A phenylalanine near the C-terminus of the target, a bacterial four helix bundle protein, sat in the middle of this site, with a tryptophan, a tyrosine and a valine from a 74-residue minibinder gathered around it.

Target sequence: MNQKLFRFEDLAIWQTSIEVGDELYSIADTLEAKRLYRFAEQLRGAAMSISNNIAEGSGSASANEFRQFLNYARRSCYECANILVVVQRRNQIDENEKQRLFIDLANLSRKIYNFQQSIRI

Starting binder: RLVITDEEFILIDWAEYVRAVNEAVDERRAEYAARHGMTVEETEDTDFPTEEELDELLAEVFDDFLREFRRRLQ

Modelled complex:
Amino acid sequence: MNQKLFRFEDLAIWQTSIEVGDELYSIADTLEAKRLYRFAEQLRGAAMSISNNIAEGSGSASANEFRQFLNYARRSCYECANILVVVQRRNQIDENEKQRLFIDLANLSRKIYNFQQSIRI
Amino acid sequence: RLVITDEEFILIDWAEYVRAVNEAVDERRAEYAARHGMTVEETEDTDFPTEEELDELLAEVFDDFLREFRRRLQ
Repeated sequence: MNQKLFRFEDLAIWQTSIEVGDELYSIADTLEAKRLYRFAEQLRGAAMSISNNIAEGSGSASANEFRQFLNYARRSCYECANILVVVQRRNQIDENEKQRLFIDLANLSRKIYNFQQSIRI
Repeated sequence: RLVITDEEFILIDWAEYVRAVNEAVDERRAEYAARHGMTVEETEDTDFPTEEELDELLAEVFDDFLREFRRRLQ
């Protein structure tokens, strides 16, 4: 019987954040190959913060702490989106790539917000 | 409106709850789209859901879930 060891493993928002994060890391790799090191590192950090905050929040002792971590996760979604716009406007990534990830990040941010707002303290 | 304790926070199946929230929001958007003769995608260009509508929906979902959770513990 396969049993999850951490409660975040089954959270849809966490699972999605991992998938979106993988795509963002691939973008960061292309930026690094173009020697855009600062953009690559900032994108990696922001992308990793999404799933890190969801996972860490799920292990909190209280709902209030969880909600605060979810707020940080949402902020990281916006940071990723901003970086994608900046690099797309400098012609470093394709518009279709940017638009797809933009939609994915917006959807993820909205689902995190809905979950966060539903938790009553 | 119901609120949870720290002990309940530890015990609640949050994966199940997240699914319930997502399903409820999706259902309301589909109902709105049908009522206004538009696609679900087109609803993104409207004011739906207003902040008040979303807050009421989410509170209802949470209260229903928590009542069932507490009932099972008894």

The structures and the direction of every binding change came from computation, and none was checked by experiment. Each round edited the best design so far, which I call the template.

Round 1 tried Val3Pro, and predicted binding was weaker. Val3, in the binder's opening loop, had rested against target Ile121. Proline restricts the backbone and may have bent the loop away, but the variant could not be placed reliably on the target, so that is an inference.

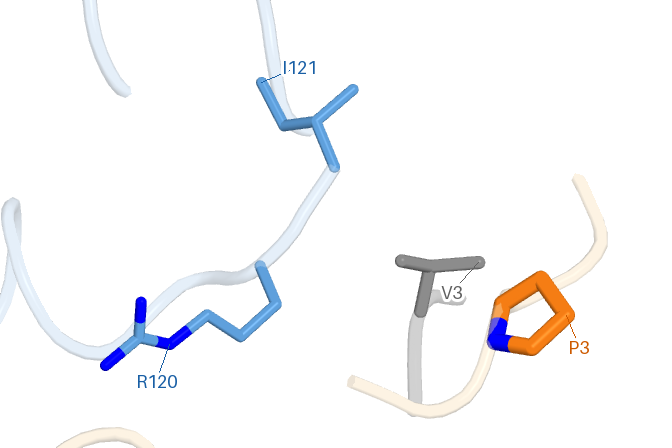
Val3Pro overlaid on the template's pose near target Arg120 and Ile121, with the old side chain gray, the new one orange and target residues blue. Each close-up shows one of several predicted models, with close polar atoms joined by dashes; the text counts only contacts that most of the models share.

Leu58Phe, in round 2, gave a poorer predicted binder. Leu58 on binder helix 4 had fitted against target Asn114, Gln117 and Ser118. No dependable arrangement emerged with phenylalanine, whose rigid ring may not suit a space that leucine filled.

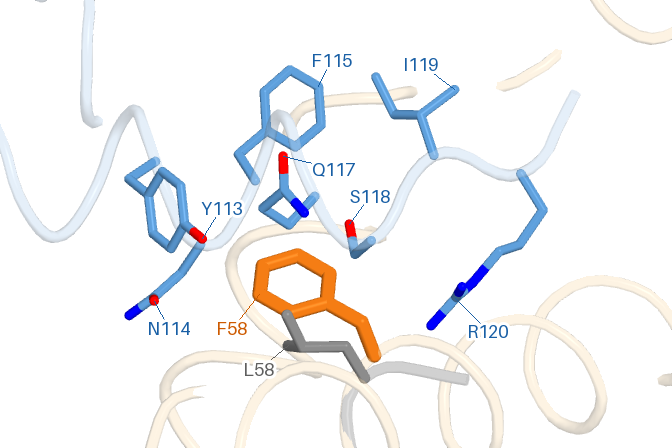
Leu58Phe laid onto the template's pose, with target Asn114, Gln117 and Ser118.

Round 3 brought Phe9Tyr, which was expected to hurt. Phe9 on binder helix 1 had lain across target Ser60, Ala61, Ser62, Ala63 and Phe66, while its backbone hydrogen-bonded to Arg7. The variant's position was uncertain; possibly the added hydroxyl lacked room or a polar partner.

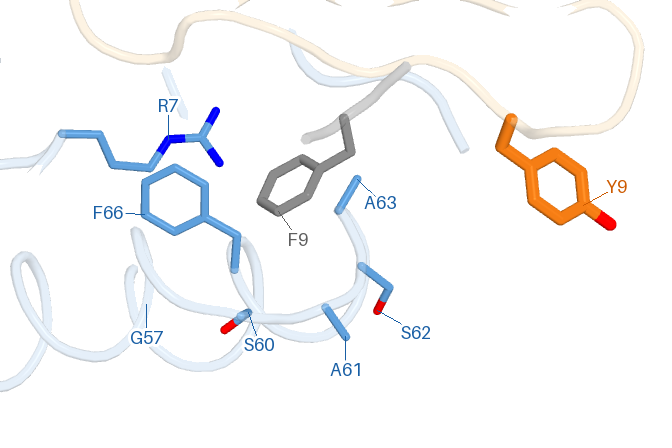
Phe9Tyr superimposed on the template's pose, beside target Arg7, Ser60 to Ala63 and Phe66.

With Ala15Tyr in round 4, predicted binding was reduced. The methyl group of Ala15, on binder helix 2, had tucked against target Asp10 and Leu11. A much larger side chain probably crowded this close approach, although no trustworthy complex was available to show it.

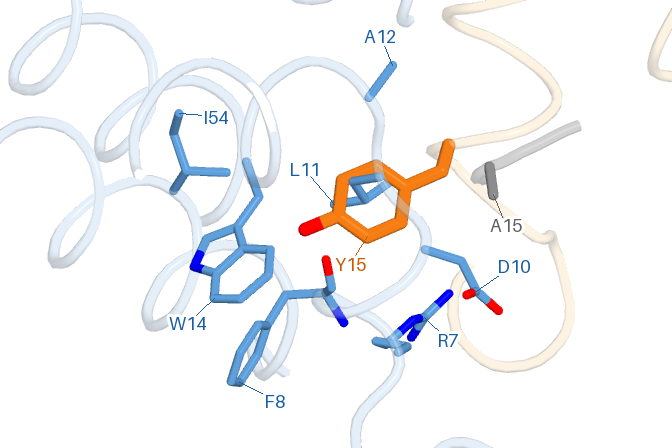
Ala15Tyr overlaid on the template's pose, near target Asp10, Leu11 and Ala12.

Round 5, Phe9Thr, was expected to give a weaker binder. The binding geometry was unresolved, but threonine is too short to cover the target surface that the ring had spanned. Taken with the tyrosine result, this suggested a patch suited to a large, wholly nonpolar side chain.

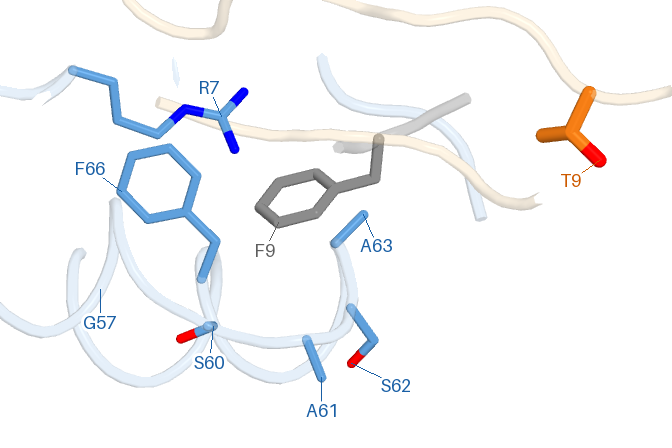
Phe9Thr laid onto the template's pose, with target Ser60 to Ala63 and Phe66.

In round 6, Ile10Phe/Ala59Leu weakened predicted binding. Ile10 on binder helix 1 had only grazed target Arg7, Ser60 and Ala61, and Ala59 on helix 4 had hardly reached target Arg120. Enlarging both left no convincing placement. Such marginal contacts did not explain the loss, and neither edit could be blamed alone.

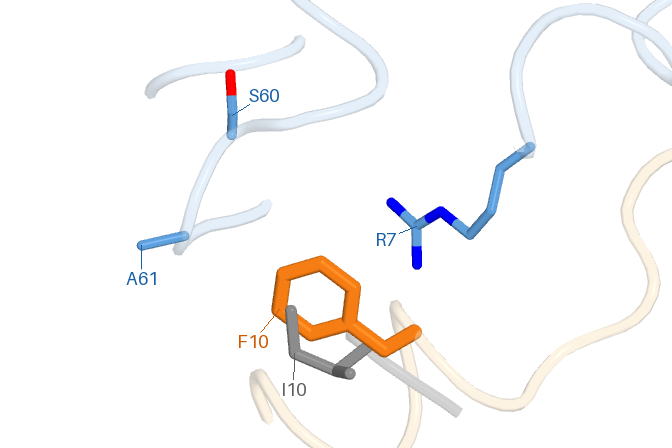
Ile10Phe with target Arg7, Ser60 and Ala61.

Val18Ile/Leu58Thr made a poorer predicted binder in round 7. Val18 on binder helix 2 had touched the central target residue, Phe115, while Leu58 had met the same target helix. The variant's contacts were uncertain. Extra bulk at 18, reduced nonpolar surface at 58, or both could have been responsible.

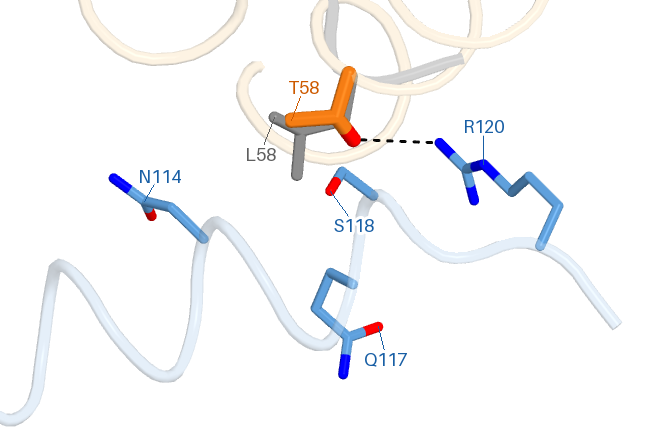
Leu58Thr with target Asn114, Gln117, Ser118 and Arg120.

Round 8 tested Ile12Gly, and the edit was expected to hurt. Binder Ile12, in the loop between helices 1 and 2, had hydrogen-bonded to target Arg7 through its backbone. Glycine retains those backbone atoms but adds flexibility, which might explain why the variant had no well-defined position on the target.

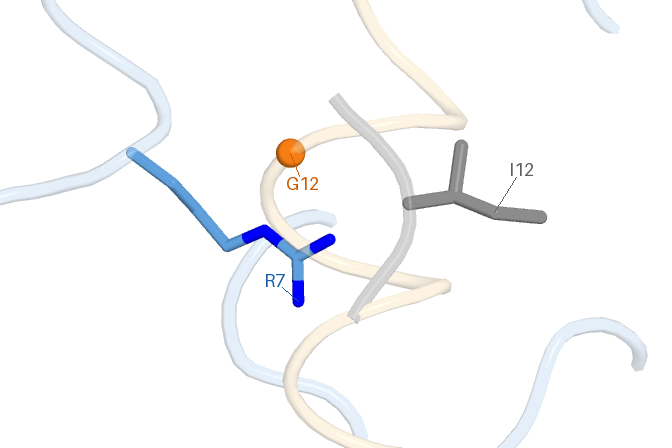
Ile12Gly superimposed on the template's pose, next to target Arg7.

Predicted binding was weaker with Leu58Ile in round 9. The leucine's contacts with target Asn114, Gln117 and Ser118 gave way to an unreliable model. Isoleucine is the same size but branches closer to the backbone and suits helices less well, so shape seemed to matter beyond hydrophobicity.

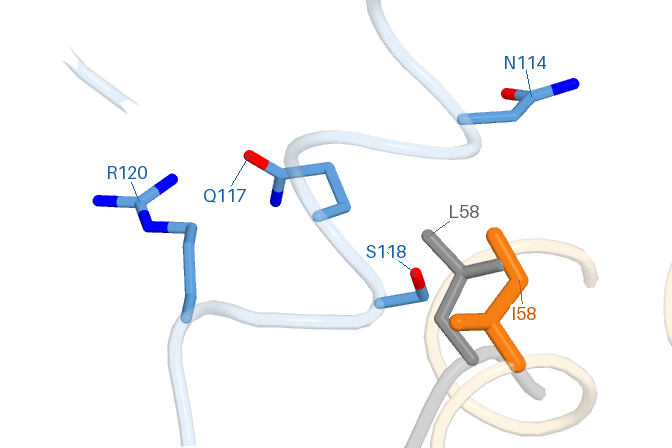
Leu58Ile beside target Asn114, Gln117, Ser118 and Arg120.

Round 10 combined Ile10Lys/Glu44Phe, and predicted binding was stronger. Glu44 on binder helix 3 had scarcely touched target Arg110, whereas Phe44 packed against it. An aromatic ring can lie along an arginine's aliphatic stem or its flat, charged tip. Binder Lys10 stayed peripheral, brushing target Arg7 and Ala61. The new packing was a plausible contributor, but the edits were not tested separately. Both went into the template.

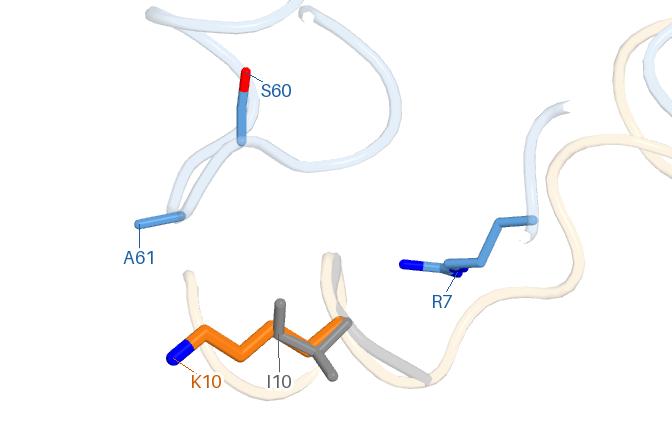
Ile10Lys with target Arg7, Ser60 and Ala61.

Ile4Asp, in round 11, was expected to give a much weaker binder. Ile4 in the binder's opening loop had leaned on target Ala63. The variant could not be positioned with confidence; a likely cost was putting a short, charged side chain against a nonpolar methyl group.

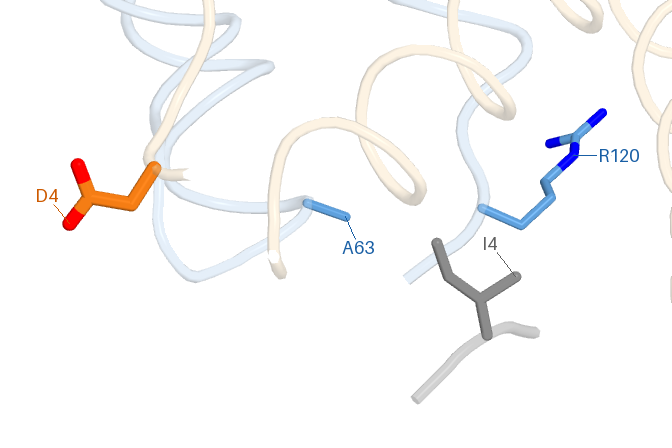
Ile4Asp overlaid on the template's pose, near target Ala63 and Arg120.

In round 12, Ile4Trp reduced predicted binding. Binder Trp4 only skimmed target Ala63, Ile119 and Arg120. Elsewhere, binder Trp14 gained packing with target Arg7, Leu11 and Phe66 but left Ile119. Binder Val3 lost its contact with target Arg120, and binder Tyr17 lost a hydrogen bond to target Ser118. The bulky ring apparently shifted the interface without replacing the isoleucine's fit.

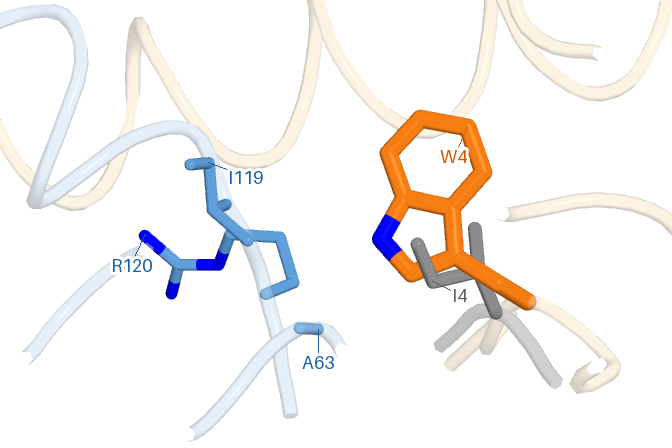
Ile4Trp with target Ala63, Ile119 and Arg120.

Round 13 introduced Asp55Gly, and predicted binding was far weaker. Asp55 on binder helix 4 had held target Arg120 with a salt bridge and a backbone hydrogen bond. Glycine removed the charge and may also have loosened the helix. Without a credible model of the complex, those effects could not be separated.

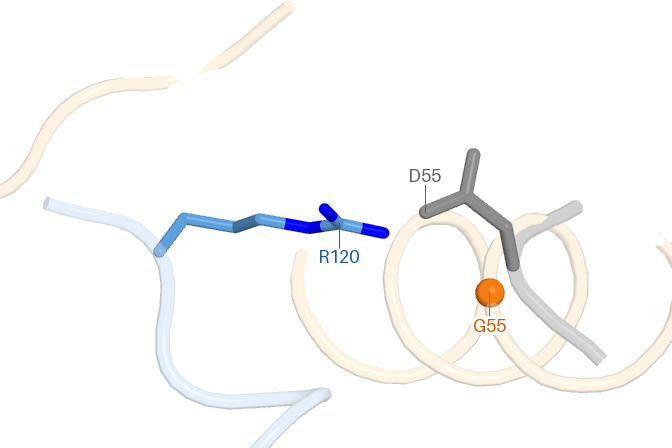
Asp55Gly laid onto the template's pose, beside target Arg120.

Val18Ala/Leu58Ala produced a much poorer predicted binder in round 14. It trimmed the side chains facing target Phe115 and the neighboring Asn114, Gln117 and Ser118, and left the binding mode unclear. Lost packing along that target helix was the likely cause, though each edit's share was unknown.

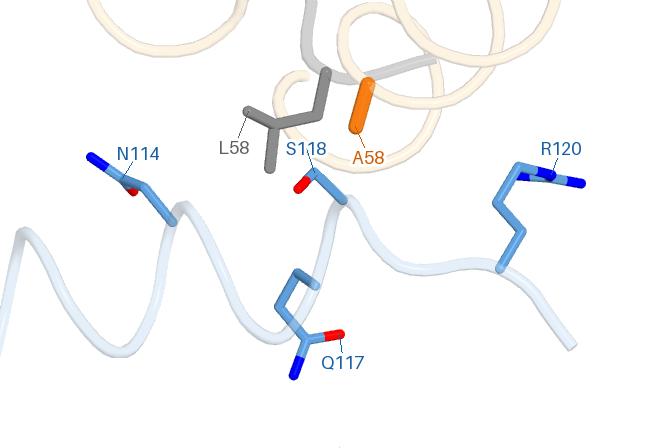
Leu58Ala with target Asn114, Gln117, Ser118 and Arg120.

Round 15 tried Tyr17His, which was expected to help. Tyr17 on binder helix 2 had packed against target Phe115 and Ser118, hydrogen-bonding to both the serine's side chain and its backbone. Histidine kept the packing and the side-chain bond. Meanwhile, binder Trp14 gained contact with target Phe66, and binder Val3 lost contact with target Arg120. The smaller ring may have let its neighbors settle, but the contacts did not clearly explain the gain. His17 joined the template.

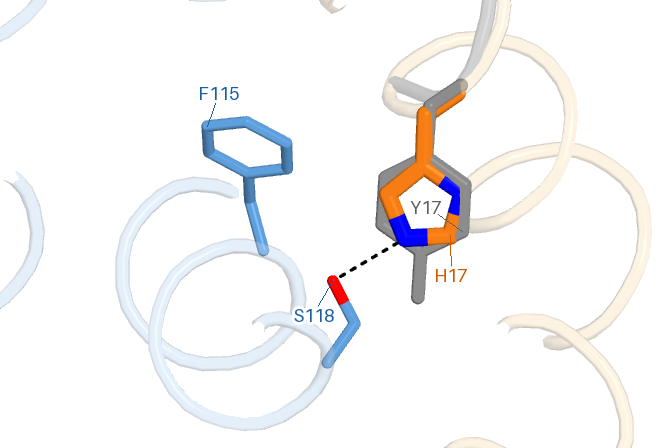
Tyr17His with target Phe115 and Ser118.

With Val18Glu in round 16, predicted binding was greatly improved. Where valine had packed only against target Phe115, glutamate also reached Leu11 and Ala12 and hydrogen-bonded to the backbone of Ala12 and Ile13. Those target residues begin a helical stretch, where free backbone NH groups welcome a carboxylate. Glutamate therefore probably capped the helix while its methylenes preserved the packing, a combination unavailable to valine, isoleucine or alanine.

Nearby, binder Lys10 replaced Phe9 in making a backbone hydrogen bond to target Arg7. Target Ser118 gained packing from binder Val21 and a bond to its backbone from His17, while binder Ala15 and His17 lost their packing with target Leu11 and Phe115, respectively. Glu18 was kept.

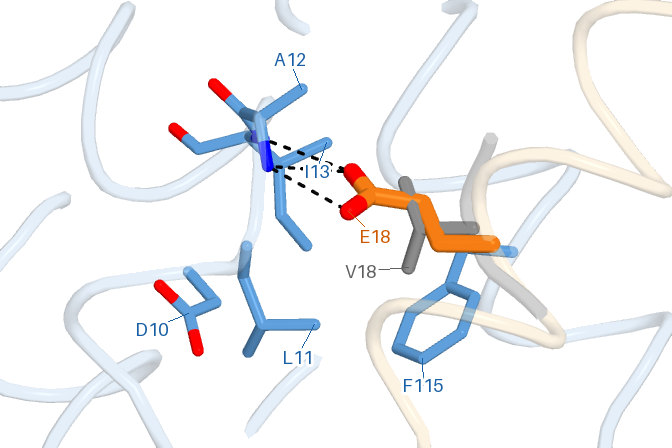
Val18Glu with target Leu11, Ala12, Ile13 and Phe115.

The best design overall carried Ile10Lys/Tyr17His/Val18Glu/Glu44Phe. It was a far better predicted binder than the start, with a confidently modelled interface.

Final binder: RLVITDEEFKLIDWAEHERAVNEAVDERRAEYAARHGMTVEETFDTDFPTEEELDELLAEVFDDFLREFRRRLQ

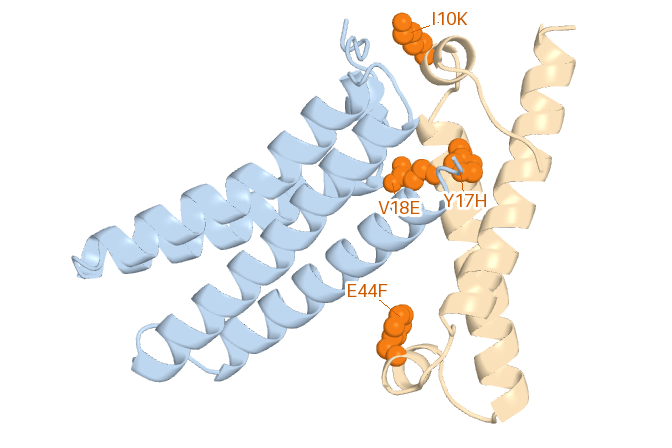
The whole final complex, with the target pale blue, the binder pale orange and side chains that differ from the start as orange spheres.

For this target, the predictions favored closely fitted packing supported by well-placed polar groups. The clearest preference was glutamate at binder position 18, reaching past target Phe115 to the backbone of Ala12 and Ile13. They also favored histidine at 17 for target Ser118 and aspartate at 55 for target Arg120. The binder's nonpolar contacts came from Phe9 on the target's Ser60 to Phe66 patch, Trp14 against Phe66, Phe115 and Ile119, a small Ala15 beside Asp10, and Leu58 against Asn114, Gln117 and Ser118. Binder Phe44 on target Arg110 was supported only together with Lys10, and binder Arg29 remained near that same arginine, a possible repulsion that went untested.

The predictions argued against proline at binder position 3, glycine at 12 or 55, a bulky ring at 15, and exchanging Ile4 for an acidic or much larger residue. They also favored leaving Phe9 and Leu58 alone, since even close chemical relatives were expected to bind more weakly.